# Antibody mutations at an arginine-centred site on a TIR domain protein

An arginine on a loop, directly beside an aspartate, is the landmark of this site on a TIR domain-containing protein from Acuticoccus. The binder is an antibody Fv whose light-chain loops gather around that arginine. All structures and changes in binding described here are computational predictions rather than experimental observations.

Target sequence: MAVHGVFISSKSKDGGAIDRALRERFSEVYRVGVEFWLVDTARDADQLAAVMRPALSSSDKMFVAALTRDTFSMLSSAARLWLTAPGRGWNERRDGRGLEAGAETPLAFAVAA

Starting Fv: VH: EVKLVESGGDLVKPGGSLKLSCAASGFTFSDYFMSWVRQTPDKRLEWVATINPNGYRTYYPDSVKGRFTISRDNAKNTLYLQMSSLKSEDTAMYYCARGDERLPFLLAYWGQGTTVTVSS VL: DIELTQSPSSLTVTAGEKVTMSCKSSQSLDSPYDKLTYLTWYQQKPGQPPKLLIYWVSNRYSGVPDRFTGSGSGRDFTLTISSVQAEDLAVYYCQNSDFSPQTFGAGTKLELK

The two are predicted to dock like this:
């Protein structure tokens, strides 16, 4: 599991349609802004992008990255609760396997403090 | 006209090594997931390996993990499978397959295969 | 690993008949990583590599005739050919096409009387 930052920009689809497509595909989705979402999934960035691509047109832009805990945010209380929920994962160094390889321990107490 | 041409299949002894190649043309190779799938003599299909577009992520079943290495050279439009510690159960036709443009987990294009025989 | 069991192992039918074949999974194919079910069907004619037919249980790939229908959920899946034609004589494979690990069924061979 890791929280991913997801940027999607479309001329042909509004952000509400993209938000619905993300929530249809993933359980743990938080919309931060017009074109930016947080998605917590065991999918890596290429897999997340691949799952979303059928909902987008070929001209749409998408950027996906798994996030480390080295982040800064000035967000709503709801966003902070989502980010600190039990079981949130963060991208950490691995042996080159997928996100389900090896155990990850969420460091939610570090964010909440 | 997507084209995938496998090569490097041979007869090898158990414990031996072999490197397969797949030459790709007719598409932008570096944009696609690539896979190896094998078909054994009894016609069973077995997934062997997958590699993401930039080559940083690779995926294997337990049956080949540690023995086989998938790699790609995006400058040469070539996919590779390095096989070592070969066993008789590795005898198969080895296919190179390209992921679909929009649904990359789907194996939309396949080569004609190259035959690997592992026998004493 | 997820084992896929296809039945029957072979079918002999008359042209124009409806054909149904089964693929049963040892575990649910509902992905633990997203809300999708990665059940894919392939057709393989003699001397040819497999060709993609159906993805995500019931979606026909581009160019696949509408006589091919996929259905099912969880652990039980079905491929139906509504009216078999001579060019449909092939071996049909189901696949767990989740990104890793992927597995195939042993196939169902379709023959004409």
């Amino acid at each position: 599991m890791a929280v991913h930052g997801v940027f999607i920009s479309s001329k042909s689809k509004d952000g509400g349609a993209i938000d619905r497509a993300l929530r249809e595909r993933f359980s743990e989705v938080y919309r931060v802004g017009v074109e930016f979402w947080l998605v917590d999934t065991a999918r890596d960035a290429d897999q997340l992008a691949a799952v979303m691509r059928p909902a987008l047109s070929s001209s749409d832009k998408m950027f996906v990255a798994a996030l480390t805990r080295d982040t800064f945010s000035m967000l709503s209380s709801a966003a902070r609760l989502w980010l600190t929920a039990p079981g949130r994962g963060w991208n950490e160094r691995r042996d080159g396997r997928g996100l389900e390889a090896g155990a990850e321990t969420p460091l939610a107490f570090a964010v909440a403090a | 006209e997507v084209k995938l041409v496998e090569s490097g299949g041979d007869l090898v002894k158990p414990g031996g090594s072999l490197k397969l190649s797949c030459a790709a043309s007719g598409f932008t190779f570096s944009d696609y997931f690539m896979s190896w799938v094998r078909q054994t003599p009894d016609k069973r299909l077995e997934w062997v390996a997958t590699i993401n577009p930039n080559g940083y992520r690779t995926y294997y079943p337990d049956s080949v993990k540690g023995r086989f290495t998938i790699s790609r050279d995006n400058a040469k439009n070539t996919l590779y499978l390095q096989m070592s510690s070969l066993k008789s159960e590795d005898t198969a036709m080895y296919y190179c397959a390209r992921g679909d443009e929009r649904l990359p987990f789907l194996l939309a294009y396949w080569g004609q295969g190259t035959t690997v025989t592992v026998s004493s | 690993d997820i084992e896929l069991t296809q039945s029957p192992s072979s079918l002999t039918v008359t042209a124009g008949e409806k054909v149904t074949m089964s693929c049963k999974s040892s575990q649910s194919l509902d992905s633990p990583y997203d809300k999708l079910t990665y059940l894919t069907w392939y057709q393989q004619k003699p001397g040819q590599p497999p060709k993609l037919l159906i993805y995500w249980v019931s979606n026909r790939y581009s160019g696949v005739p509408d006589r091919f229908t996929g259905s099912g959920s969880g652990r039980d899946f079905t491929l139906t050919i509504s009216s078999v034609q001579a060019e449909d004589l092939a071996v049909y494979y189901c696949q767990n096409s989740d990104f890793s690990p992927q597995t195939f069924g042993a196939g169902t061979k379709l023959e004409l009387k």

Numbering runs sequentially along each chain, and binder residues are labelled heavy or light. At the start, the arginine, target R43, forms salt bridges with light D34 and D98 and hydrogen bonds with light S31 and Y38. The heavy chain meets target D44 and D46 and reaches along the helix to P54. Each round modifies the parent, the best design so far.

## Round 1: heavy R57->D and light F99->T

This variant is predicted to bind far worse than the parent. Heavy R57 in CDR-H2 originally forms a salt bridge with target D44, while light F99 in CDR-L3 lies against target R43, Q47 and A50. The variant cannot be placed reliably, but aspartate would face a like charge and threonine would cover much less surface. Either could account for the loss.

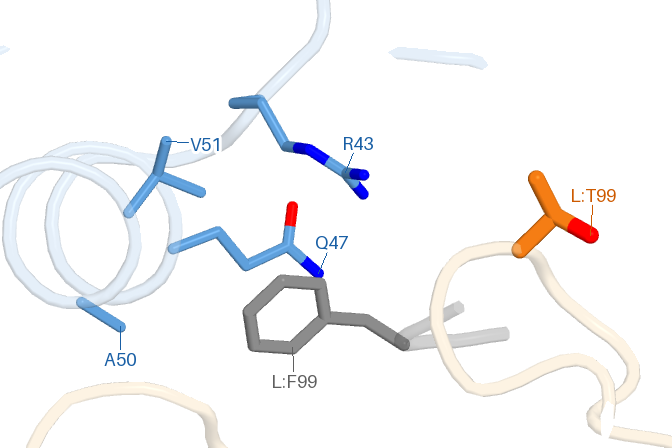
Light F99->T overlaid on the parent's pose, with the old side chain gray, the new one orange and target R43, Q47, A50 and V51 blue. Each close-up shows one of several predicted models, with close polar atoms joined by dashes; some don't hold up in repeat predictions, and the text doesn't count them.

## Round 2: heavy L103->E and light K35->G

A much weaker binder is expected from this pair. In the parent, heavy L103 in CDR-H3 rests on target P54. Light K35 in CDR-L1 hydrogen bonds to the backbone of target R23 and R25 and runs alongside E24 and S27. The new contacts are uncertain, but glycine removes that long side chain and may loosen the loop, while glutamate brings charge to a nonpolar contact.

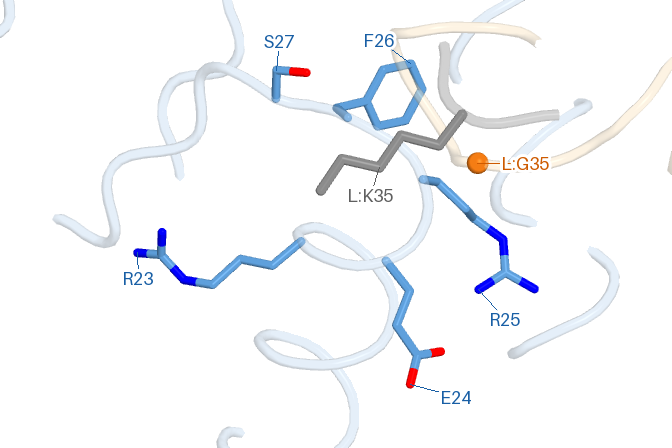
Light K35->G overlaid on the parent's pose, beside target R23 through S27.

## Round 3: heavy Y59->G and light D98->G

With both glycines, the Fv is predicted to bind far worse. The mutations delete the groups behind the hydrogen bond from heavy Y59 to target D44 and the salt bridge from light D98 to target R43. No dependable complex emerges, plausibly because these adjacent target charges each lose a partner.

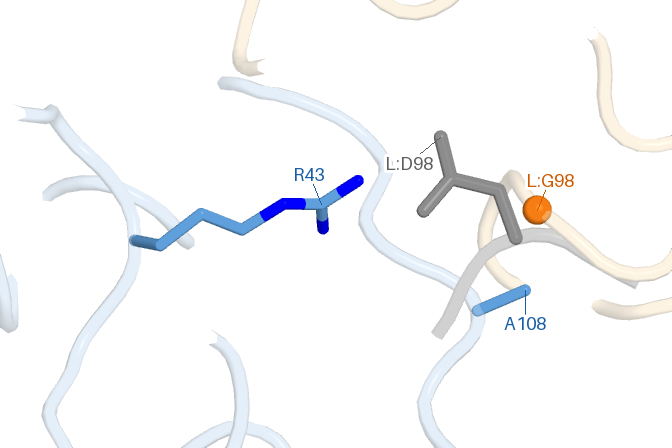
Light D98->G, shown with target R43 and A108.

## Round 4: heavy F33->H and light Y38->E

This design is expected to be a much weaker binder, so the starting Fv remains the parent. There, heavy F33 in CDR-H1 sits against target D46, and light Y38 hydrogen bonds to target R43. Glutamate near arginine looks attractive, but it is shorter than tyrosine and joins an already acidic cluster. Without a trustworthy structure, its effect cannot be separated from that of the smaller, more polar histidine.

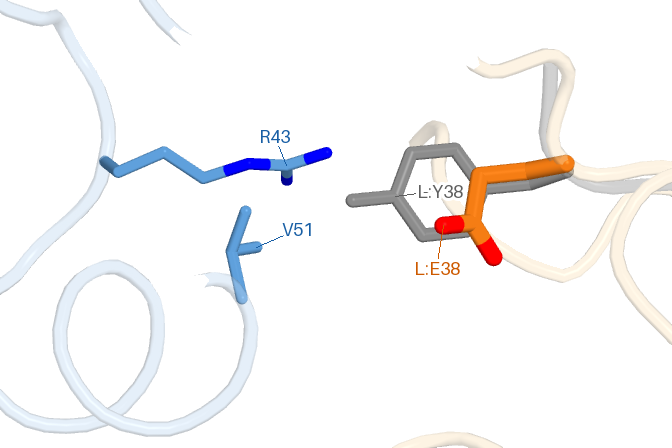
Light Y38->E superimposed on the parent's pose, near target R43 and V51.

## Round 5: heavy P104->T and light S100->N

The pair is predicted to bind better, and both mutations enter the parent. Heavy P104 rests against target A50, whereas threonine only grazes target A50 and R53. Light position 100 makes no lasting target contact as either serine or asparagine. Direct contacts do not explain the gain, though replacing proline may let CDR-H3 settle differently.

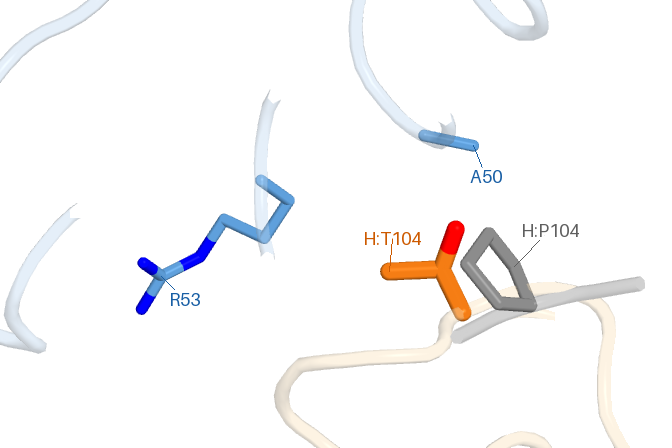
Heavy P104->T beside target A50 and R53.

## Round 6: heavy F33->Y and light F99->H

Although both positions stay aromatic, the variant is predicted to bind far worse. In the parent, heavy F33 meets target D46 and light F99 spans target R43, Q47, A50 and V51. The new rings cannot be located with confidence. Each adds polarity, suggesting that at least one of these positions prefers a nonpolar ring.

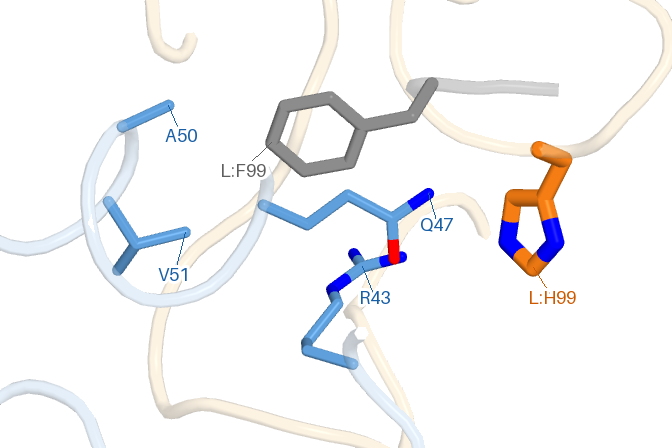
Light F99->H overlaid on the parent's pose, among target R43, Q47, A50 and V51.

## Round 7: light Y33->F, L36->F and F99->M

These mutations are expected to give a weaker binder. Light F33 stays against target A42 and R43 but lacks the tyrosine's backbone hydrogen bond to target T41. Light F36 keeps the leucine's contact with target V51 and also reaches R25. Light M99 retains only target Q47 from the patch that phenylalanine covers.

Elsewhere, light K35 loses target F26 and S27, while heavy T104 gains target A50 and light D34 gains target V51. The added contacts apparently do not make up for those lost.

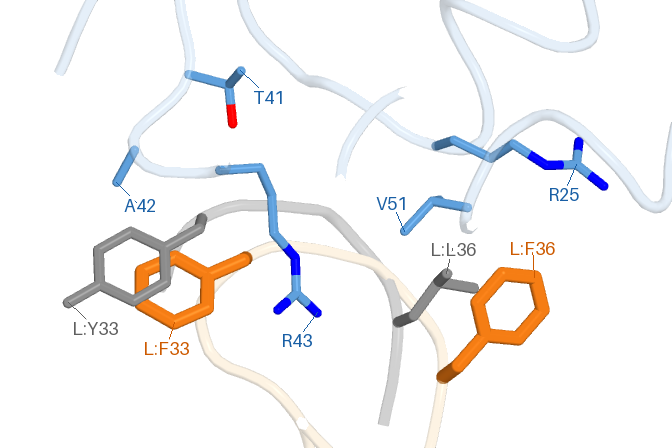
Light Y33->F and L36->F with target R25, T41, A42, R43 and V51.

## Round 8: heavy T104->G, light Y33->T and light K35->G

Predicted binding is far worse. Heavy T104 has little direct contact to lose, but light Y33 and K35 hold CDR-L1 against target T41 to R43 and R23 to S27, respectively. The variant's placement is unresolved. As in round 2, removing the lysine accompanies a large loss, although neither round isolates it.

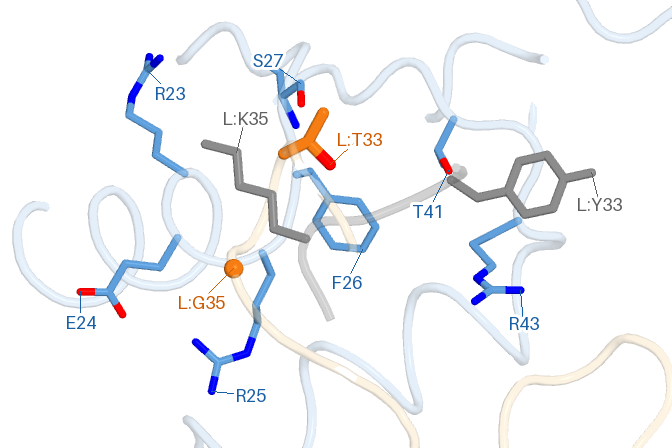
Light Y33->T and K35->G superimposed on the parent's pose, near target R23 through S27, T41 and R43.

## Round 9: heavy Y59->F and light Y38->K

The result is expected to be a much weaker binder. Phenylalanine lacks the hydroxyl with which heavy Y59 can hydrogen bond to target D44. Lysine puts a positive charge where light Y38 leans on target R43. Both are plausible penalties, though no reliable geometry is available to confirm them.

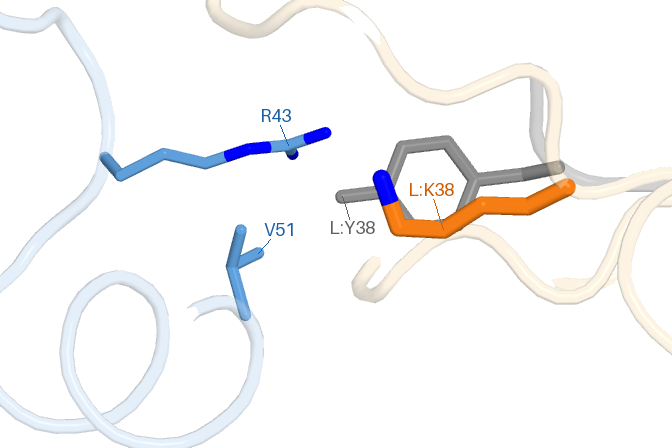
Light Y38->K near target R43 and V51.

## Round 10: heavy F33->L, heavy Y59->D and light L36->A

This combination is predicted to bind far worse, leaving the round 5 design as parent. The original residues meet target D46, D44 and V51, respectively, and every replacement is smaller. Their new contacts are uncertain, but gaps could open, and heavy D59 would offer target D44 a like charge in place of a hydrogen bond donor.

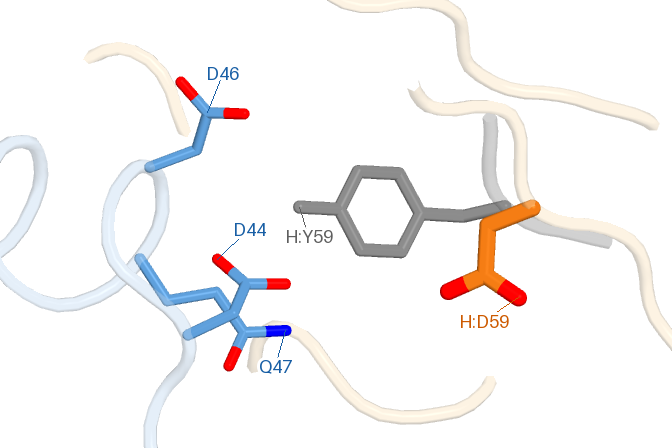
Heavy Y59->D overlaid on the parent's pose, facing target D44, D46 and Q47.

## Round 11: heavy R102->I and light Y33->E

A stronger binder is expected, and both mutations carry forward. Heavy R102 touches target P54 and hydrogen bonds to the backbone of P54 and L56. Isoleucine gives up those bonds and fits against target R53 and P54. Light E33 preserves the tyrosine's contacts with target T41, A42 and R43 and adds a hydrogen bond to the A42 backbone.

Heavy Y59 and F105 also gain packing against target D44 and D46, respectively, while light K35 loses target F26 and S27. Removing a positive charge near target R53 and adding a negative one near R43 could both help, but their contributions are not separated.

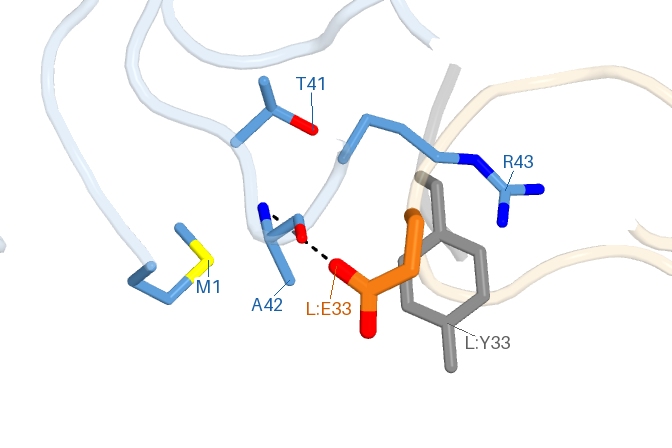
Light Y33->E with target M1, T41, A42 and R43.

## Round 12: heavy R57->V, heavy I102->F and light F99->L

Against the new parent, this variant is predicted to bind far worse. Heavy R57 by now forms salt bridges with target D44 and D46, which valine cannot do. Phenylalanine may crowd the space heavy I102 occupies beside target R53 and P54, and leucine lacks the broad face of light F99. These remain inferences because the variant finds no convincing binding position.

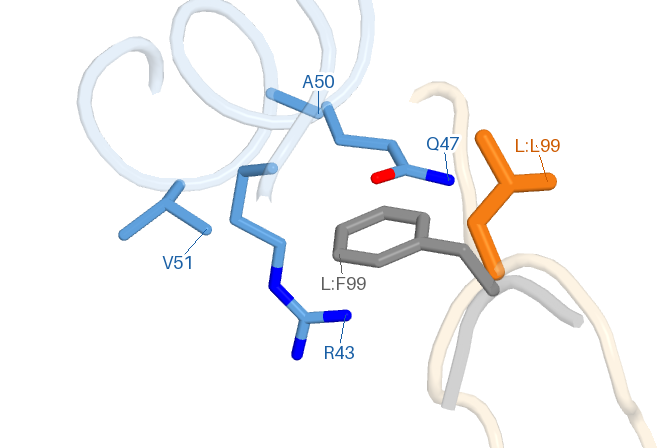
Light F99->L superimposed on the parent's pose, with target R43, Q47, A50 and V51.

## Round 13: heavy E101->K and light S31->R

The more positive Fv is expected to be a weaker binder. Heavy position 101 only brushes target R53 before and after. Light R31, however, trades the serine's hydrogen bond to target R43 for a close approach between like charges. Light E33 also loses its packing against target R43, and light K35 loses its hold on target R25, consistent with repulsion displacing CDR-L1.

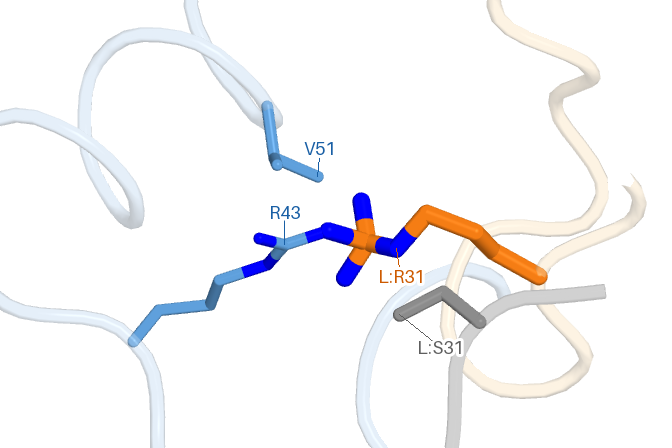
Light S31->R beside target R43 and V51.

## Round 14: light D34->E and F99->L

This pair is predicted to bind worse. Light E34 keeps the aspartate's salt bridge to target R43 and contact with F26, and adds packing against R43. Light L99 reaches only target Q47, giving up R43, A50 and V51. Light E33 gains a backbone hydrogen bond to target S27, but both it and light S31 lose contact with R43. Reduced helix coverage or a disturbed arginine pocket may be responsible.

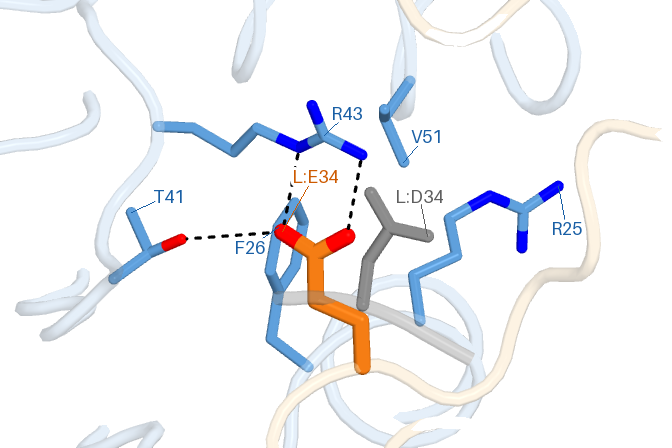
Light D34->E among target R25, F26, T41, R43 and V51.

## Round 15: light L36->V and F99->L

Here the expectation is a much weaker binder, and the round 11 design stays as parent. Light V36 still meets target V51, but light L99 keeps only a faint contact with target Q47. New contacts elsewhere, including light W56 with target V51, do not appear to compensate. The loss exceeds that in round 14, perhaps because both shortened side chains border the same helical patch.

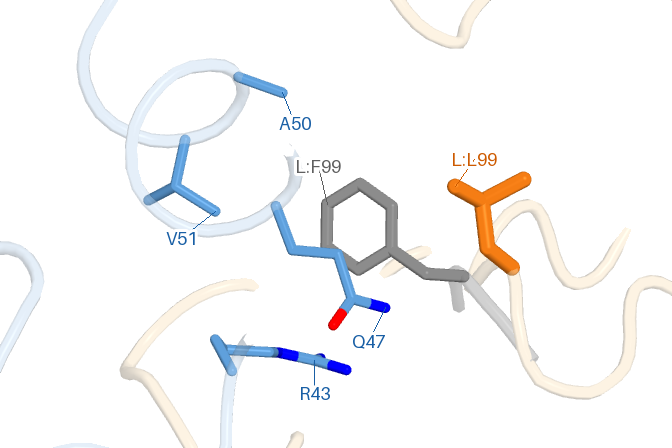
Light F99->L facing target R43, Q47, A50 and V51.

## Round 16: heavy N54->G, heavy L107->P and light P101->Y

This variant is predicted to bind better, and all three mutations are kept. None of these positions touches the target consistently, before or after. Elsewhere, heavy E101 gains a salt bridge to target R53 and light K35 recovers target F26 and S27, while heavy N52 loses packing against target D46. Moving glycine and proline into or out of loops can reshape them, so an indirect effect is plausible, with no single mutation identifiable as its cause.

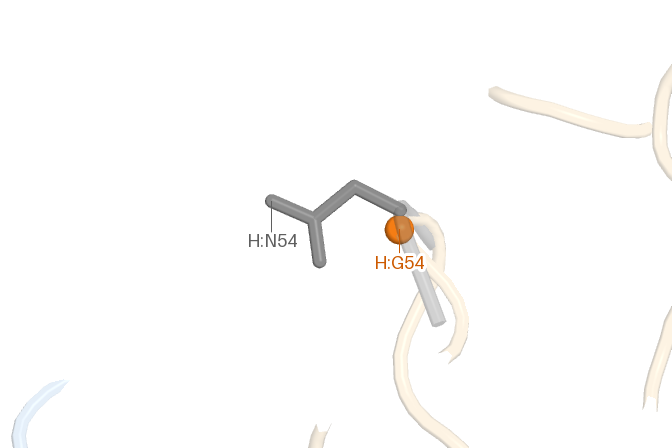
Heavy N54->G, with no target residue near enough to show.

## The resulting design

The round 16 design is the best overall and is expected to be a much stronger binder than the start. It carries heavy N54->G, R102->I, P104->T and L107->P, with light Y33->E, S100->N and P101->Y. In its confidently modelled interface, light N100 now hydrogen bonds to target Q47.

Final Fv: VH: EVKLVESGGDLVKPGGSLKLSCAASGFTFSDYFMSWVRQTPDKRLEWVATINPGGYRTYYPDSVKGRFTISRDNAKNTLYLQMSSLKSEDTAMYYCARGDEILTFLPAYWGQGTTVTVSS VL: DIELTQSPSSLTVTAGEKVTMSCKSSQSLDSPEDKLTYLTWYQQKPGQPPKLLIYWVSNRYSGVPDRFTGSGSGRDFTLTISSVQAEDLAVYYCQNSDFNYQTFGAGTKLELK

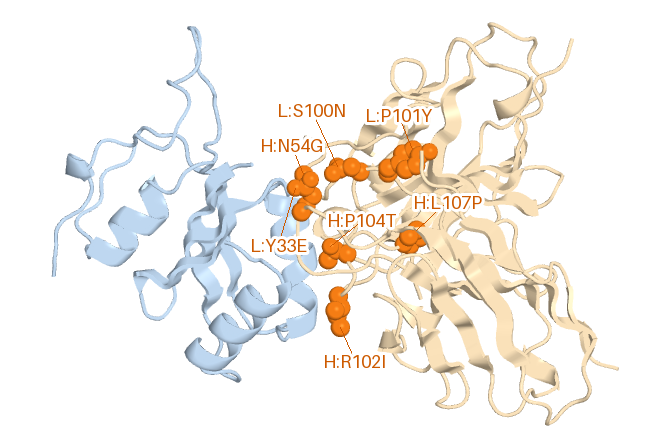
The final complex, with the target pale blue, the binder pale orange and side chains that differ from the start as orange spheres.

## What this target wants from a binder

The predictions favor acidic and polar partners around target R43, supplied by light S31, E33, D34 and D98. Target D44 and D46 call for the reverse: a positive charge at heavy R57 and hydrogen bond donors at heavy N52 and Y59, with heavy F33 alongside.

Along the target helix, the favored side chains are largely nonpolar: the broad ring of light F99, supported by light L36 and W56 and heavy I102 and F105. Heavy E101 complements target R53, and the long light K35 follows target R23 to S27.

The predictions disfavor positive charges near target R43, acids facing target D44, glycine at light 35, and the tested replacements of light Y38, light F99, heavy F33 and heavy Y59. Because mutations always come in combinations here, these preferences are inferred patterns, best supported where different rounds agree.